A binder for this site on IscX, an Fe-S assembly protein from Alphaproteobacteria, faces a mixed chemical problem. Aromatic and aliphatic side chains lie among charges of both signs, on helices and loops, and the binder must cover the nonpolar surface without stranding polar groups away from water.

Target sequence: MGLRWTDIHDIAIELEDAHPDVDIMHVRFTDLWKWVQALDDFDDDPEKSNEKVLEAIQMAWLDERD

Starting design, a helical minibinder of 80 residues: PSREERRRIRERAEAYEDDLMRKIARMLAVGNPRAEELNRQFFEIARIEDDAERLARLEAFAAENEAVFAEAERQWRAQQ

Predicted structure:
């Protein structure tokens, strides 16, 4: 199975691989939402996201980079 | 449209998106019964590639749901 919105840690790993130069602290959440969907492994409904899920992804991404 | 005009349209759409996402997040947090449907509708609009079309839809979405967002904001403040 592919990545779902709830696969926060794995999504963060793939985001760091795909976007190593992004300013994670100031990312627009609609940009983040688009980038998650563009991950090759992503396989969930785009509209099943929300601000809390995107915030969790942002925090996990910060942890992955650091 | 000029490069500058296209940029202004995109920036305005982005401002609507940021504001609406925050409002819907507050609806979700207070358990508003309309929150999941409005979240779905918001992301359907966010998928629109054409900036001018997306902006028009964001403006309409914000206007159509103004009363719902105002009530959710009141509920949110009451829980703070």
């Amino acid at each position: 199975m592919g990545l779902r919105w709830t696969d926060i840690h794995d999504i963060a790993i793939e985001l760091e691989d795909a976007h190593p130069d992004v300013d994670i602290m100031h990312v627009r959440f609609t940009d983040l939402w688009k980038w998650v969907q563009a991950l090759d492994d992503f396989d969930d409904d785009p509209e099943k996201s929300n601000e809390k899920v995107l915030e969790a992804i942002q925090m996990a991404w910060l942890d992955e980079r650091d | 449209p000029s490069r500058e005009e296209r940029r202004r349209i995109r920036e305005r759409a982005e401002a609507y998106e940021d504001d609406l996402m925050r409002k819907i997040a507050r609806m979700l947090a207070v358990g508003n019964p309309r929150a999941e449907e409005l979240n779905r509708q918001f992301f359907e609009i966010a998928r629109i590639e054409d900036d001018a079309e997306r902006l028009a839809r964001l403006e309409a979405f914000a206007a159509e749901n103004e009363a719902v967002f105002a009530e959710a904001e009141r509920q949110w403040r009451a829980q703070q």

All structures and effects here are computed, and none has been confirmed by experiment. Each mutant is made from and compared with the reference, the best design so far. Target residues are labelled as such, and all others are the binder's.

## Mutant 1: R47M

R47, on helix 2, rests against target W33. True or false: R47M is predicted to impair recognition of the target?

Result: True, predicted recognition is impaired, and R47 stays. The mutant has no reliably modelled position on the target. Methionine keeps a long side chain, so arginine's charged, flat end may be what matters beside the tryptophan ring.

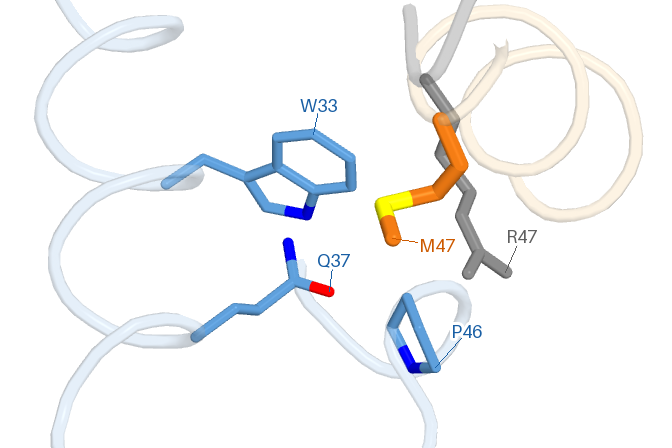
R47M is shown with the old side chain in gray, the new one in orange, and target W33, Q37 and P46 in blue. The close-ups each come from a single predicted structure, whose polar contacts are dashed; a bond that most other predictions lack is treated as absent in the text.

## Mutant 2: E14F

E14, on helix 1, lies against target R28 and forms a salt bridge with it. What does E14F do to predicted binding?

Result: It impairs predicted binding, so E14 is retained. No dependable complex emerges. A ring can stack on arginine, but that apparently cannot make up for the lost charge pair.

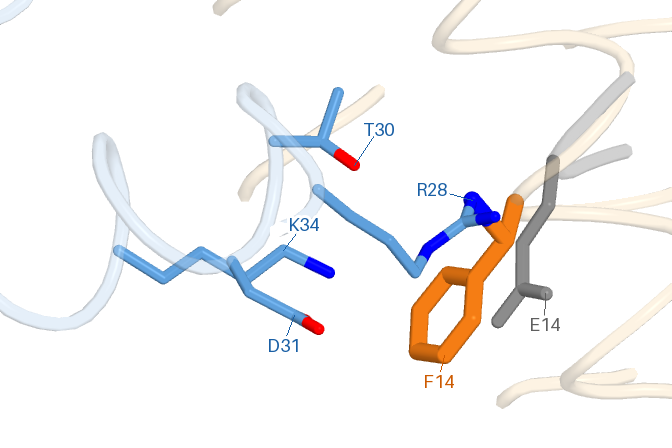
E14F is shown with target R28, T30, D31 and K34.

## Mutant 3: A46I

A46, on helix 2, touches target W33. Is A46I a good or a bad idea for modelled binding?

Result: A bad idea, since modelled binding drops, and A46 stays. The binder's placement becomes uncertain, perhaps because a branched side chain needs more room than the tryptophan leaves.

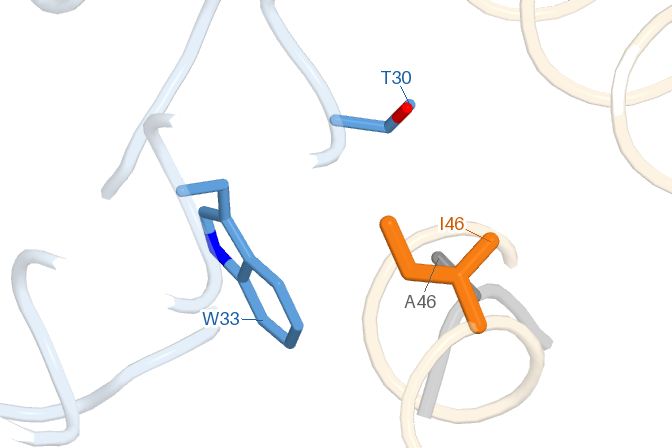
A46I is shown beside target T30 and W33.

## Mutant 4: F42V

F42, on helix 2, only grazes target T30. Does F42V compromise predicted recognition?

Result: Yes, predicted recognition is compromised, and the reference stands. No convincing bound arrangement is found. The faint original contact does not explain this, though the ring may support the binder's own packing.

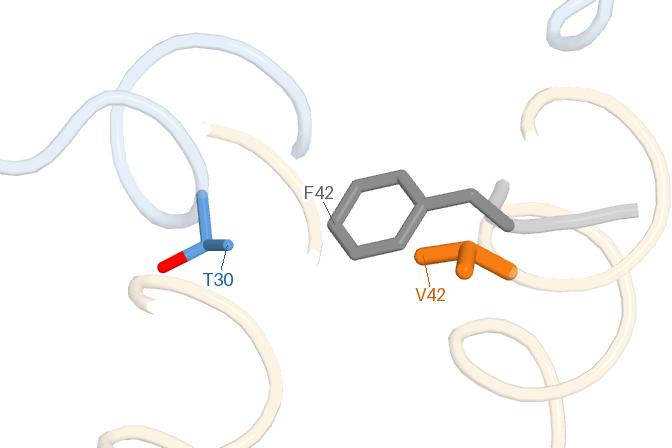
F42V is shown beside target T30.

## Mutant 5: N39Y

N39, on helix 2, hydrogen-bonds to the backbone of target S49 and nestles against target N50. Does N39Y weaken or strengthen predicted binding?

Result: It weakens predicted binding, and N39 is kept. The complex cannot be modelled with confidence. Tyrosine is probably too long to reproduce the short amide's bond to this loop.

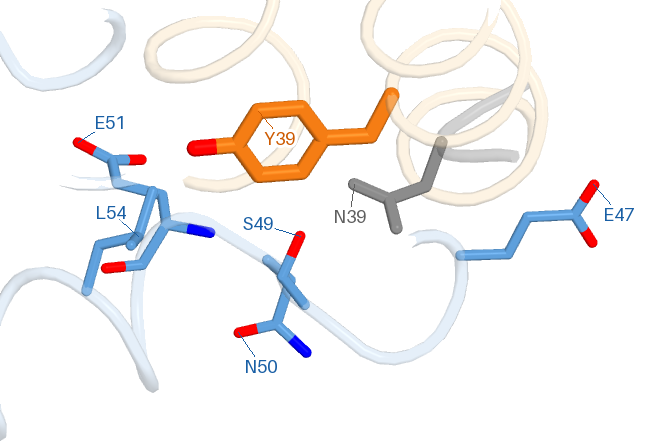
N39Y is shown with target E47, S49, N50, E51 and L54.

## Mutant 6: M21Q

M21, on helix 1, sits against target F29, E51 and L54. True or false: M21Q is expected to impair recognition?

Result: True, predicted recognition suffers, and the reference is unchanged. The binder finds no well-defined placement. Glutamine is close to methionine in size, which suggests that its polarity is the trouble on this largely nonpolar patch.

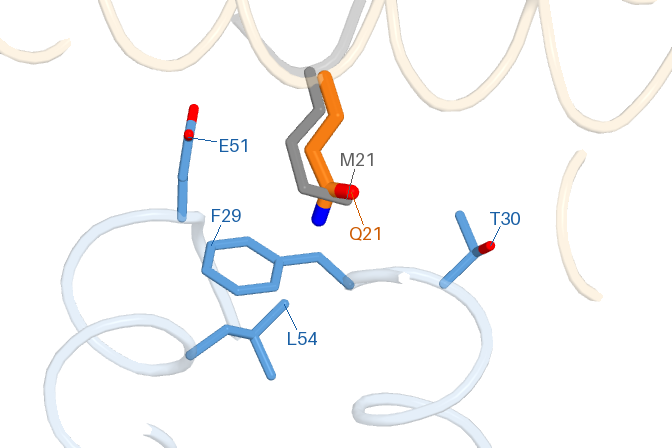
M21Q is shown with target F29, T30, E51 and L54.

## Mutant 7: F42Y

F42 makes only glancing contact with target T30. How does F42Y, which adds a hydroxyl to the ring, affect computed binding?

Result: It impairs computed binding, and F42 remains. There is no trustworthy complex to explain why. Since valine also fares worse, the position may need both the size and the nonpolar character of phenylalanine.

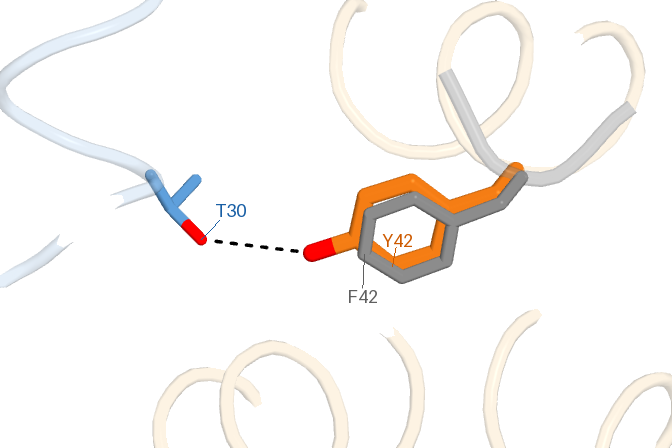
F42Y is shown next to target T30.

## Mutant 8: A25S

A25, on helix 1, lies against target E51. Is A25S a good or a bad idea for predicted binding?

Result: Neither, really. Predicted binding holds about steady, and the reference keeps A25. Serine preserves the contact and adds a hydrogen bond to target E51, a gain that may be offset by the cost of taking polar groups out of water.

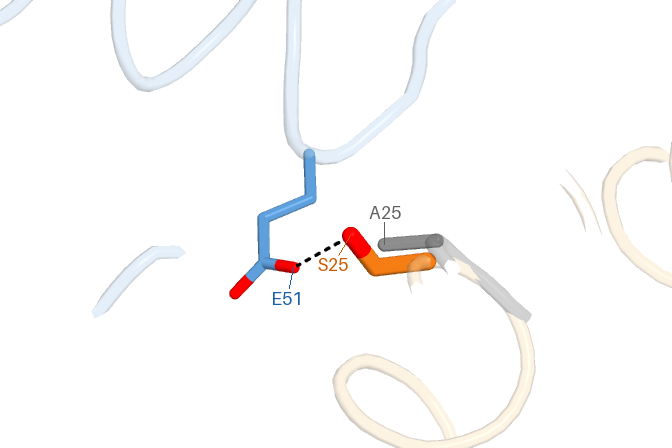
A25S is shown beside target E51.

## Mutant 9: E44R

E44, on helix 2, has no consistent contact with the target. Does E44R compromise predicted recognition?

Result: No, predicted recognition improves greatly, and this mutant becomes the reference. R44 lies along target E47 and forms a salt bridge with it. R47 also gains contact with target P46 and E47, although E14 now sits near the like charge of target D31. The charge reversal probably helps by giving the acidic loop residue a partner.

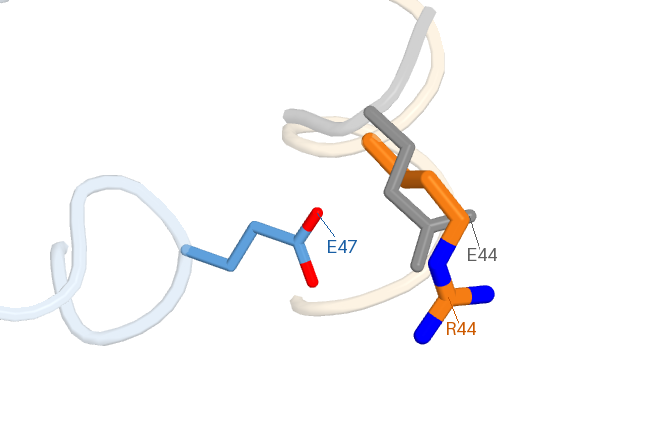
E44R is shown with target E47.

## Mutant 10: A25D

In the new reference, A25 still touches target E51. Does A25D weaken or strengthen modelled binding?

Result: It weakens modelled binding, so A25 stays. Aspartate keeps the contact but puts a negative charge beside target E51, and R47 no longer rests on target E47. Because neutral serine is tolerated, repulsion is the likely cause.

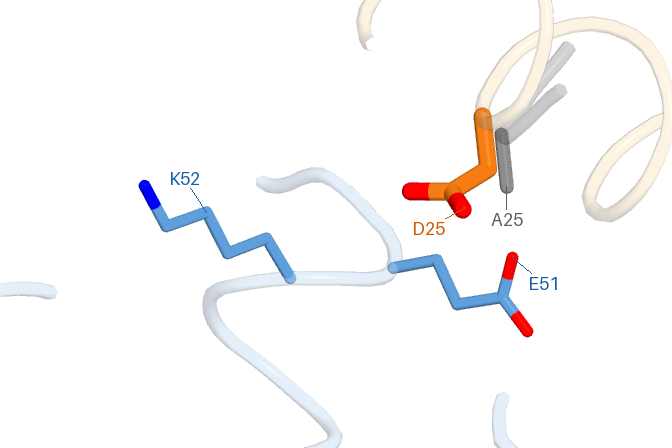
A25D is shown with target E51 and K52.

## Mutant 11: A29D

A29, a turn further along helix 1, makes no persistent target contact. True or false: A29D is predicted to impair recognition?

Result: False, predicted recognition improves, and A29D joins E44R in the reference. D29 forms a salt bridge with target K52, and E14 is no longer close to target D31. Aspartate seems to suit position 29 better than position 25 because here it meets an opposite charge.

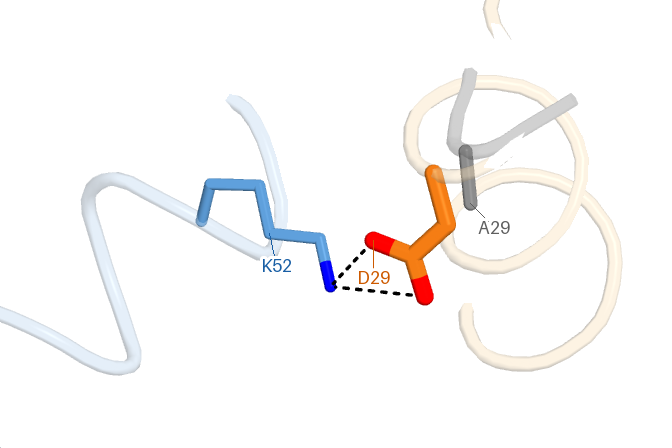
A29D is shown with target K52.

## Mutant 12: M21Y

M21 contacts target F29, E51 and L54. What does M21Y do to predicted binding?

Result: It severely impairs predicted binding and is not carried forward. Tyrosine touches the same residues, while F42 gains contact with target F29, and F43 with target F29 and L54. However, target R28 loses its backbone hydrogen bond with E14 and its salt bridge with E17. The bulky ring may shift the interface, adding packing at the expense of more valuable polar contacts.

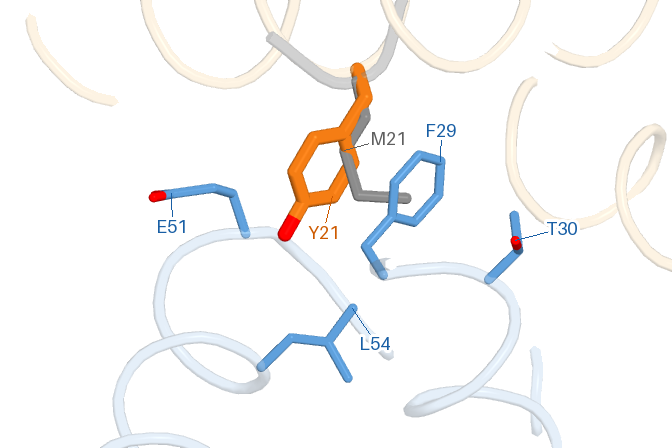
M21Y is shown among target F29, T30, E51 and L54.

## Mutant 13: D18Q

D18, on helix 1, forms a salt bridge with target R28. Is D18Q a good or a bad idea for computed binding?

Result: A bad idea, as computed binding drops sharply, and D18 is kept. The binder can no longer be placed reliably. Glutamine can still form hydrogen bonds, so the loss probably reflects its missing charge, and perhaps its extra length.

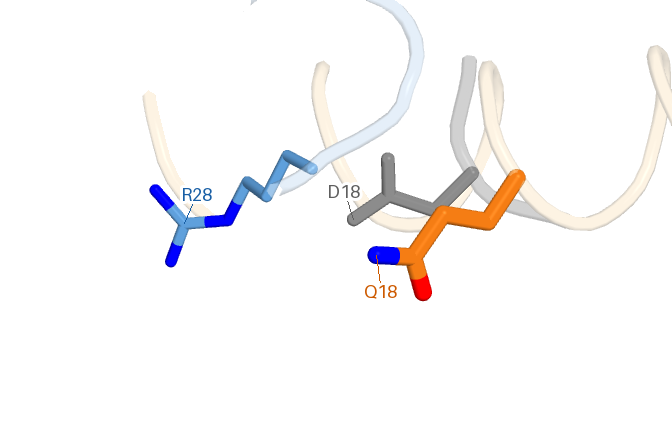
D18Q is shown with target R28.

## Mutant 14: N39R

N39 bonds to the backbone of target S49 and touches target N50. Does N39R compromise predicted recognition?

Result: Yes, predicted recognition is badly compromised, and N39 stays. No clear bound arrangement emerges. Despite the acidic target residues nearby, arginine, like tyrosine, seems too large for this close approach to the backbone.

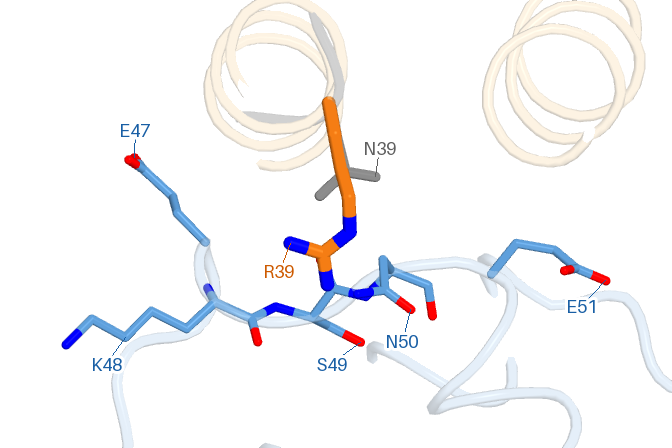
N39R is laid onto the earlier design's pose, with target E47, K48, S49, N50 and E51.

## Mutant 15: M21I

M21 still lies against target F29, E51 and L54. Does M21I weaken or strengthen predicted binding?

Result: It strengthens predicted binding, and the reference becomes M21I+A29D+E44R. Of those target residues, isoleucine touches only E51. Elsewhere, E17 gains a hydrogen bond to target T30, and both E17 and F42 settle against that residue. A compact nonpolar side chain may let its neighbours sit closer while avoiding glutamine's polarity and tyrosine's bulk.

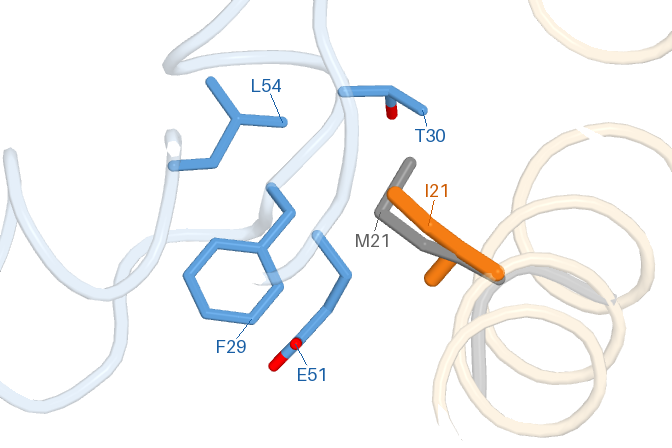
M21I is shown with target F29, T30, E51 and L54.

## Mutant 16: D18Y

D18 remains paired with target R28. True or false: D18Y is expected to impair recognition?

Result: True, predicted recognition is greatly impaired, and the reference stands. The modelled complex is too uncertain to interpret. With glutamine and tyrosine both faring so poorly, the negative charge is probably what this position needs.

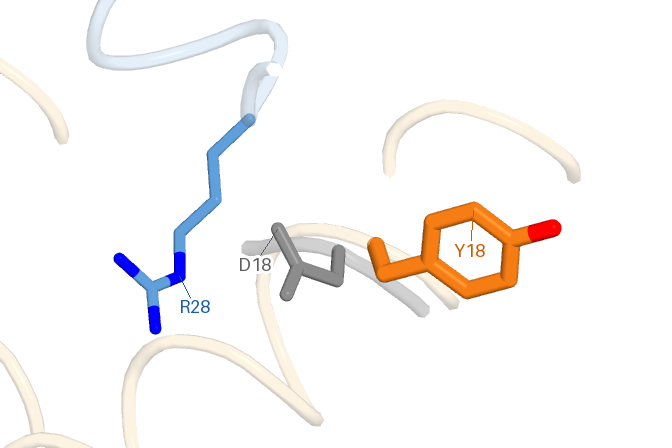
D18Y is shown beside target R28.

## Mutant 17: F43H

F43, on helix 2, fits against target W33, S49, N50 and L54. What does F43H do to modelled binding?

Result: It severely impairs modelled binding, and F43 is retained. The mutant has no dependable position on the target. Histidine is smaller and more polar, and likely a poor match for the target's tryptophan and leucine.

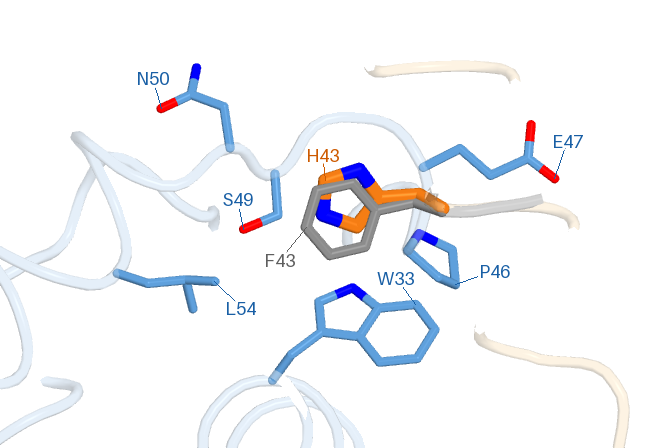
F43H is laid onto the earlier design's pose, with target W33, P46, E47, S49, N50 and L54.

## What this target asks of a binder

The best design of the series is M21I+A29D+E44R. It is predicted to bind far better than the starting design, and its interface is modelled with confidence.

Final sequence: PSREERRRIRERAEAYEDDLIRKIARMLDVGNPRAEELNRQFFRIARIEDDAERLARLEAFAAENEAVFAEAERQWRAQQ

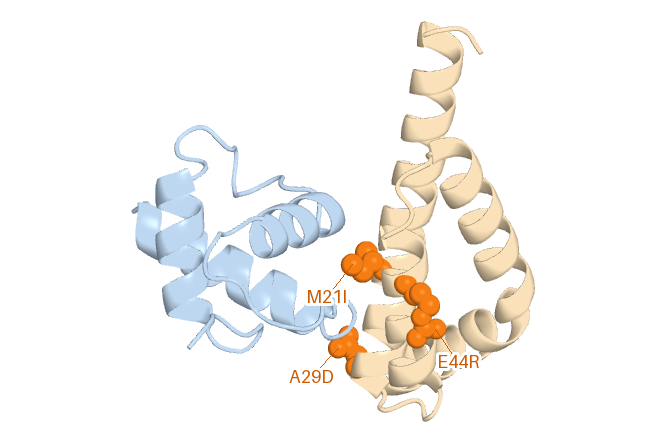
The final complex is shown with the target in pale blue, the binder in pale orange, and the side chains that differ from the start as orange spheres.

On helix 1, the predictions favor acidic side chains around target R28, supplied by E14, D18 and E17, although E17 is never varied here. They also favor an acid at 29 for target K52, compact nonpolar isoleucine at 21, and a small neutral residue at 25 against target E51.

On helix 2, they favor asparagine at 39 for the backbone of target S49, and phenylalanine at both 42 and 43. Target W33 is best covered by F43, a small residue at 46 and arginine at 47. That arginine and another at 44 pair with target E47.

The predictions argue against removing the acids that face target R28, placing an acid at 25 beside target E51, adding bulk at 21, 39 or 46, shrinking 42, or making 21, 42 or 43 more polar.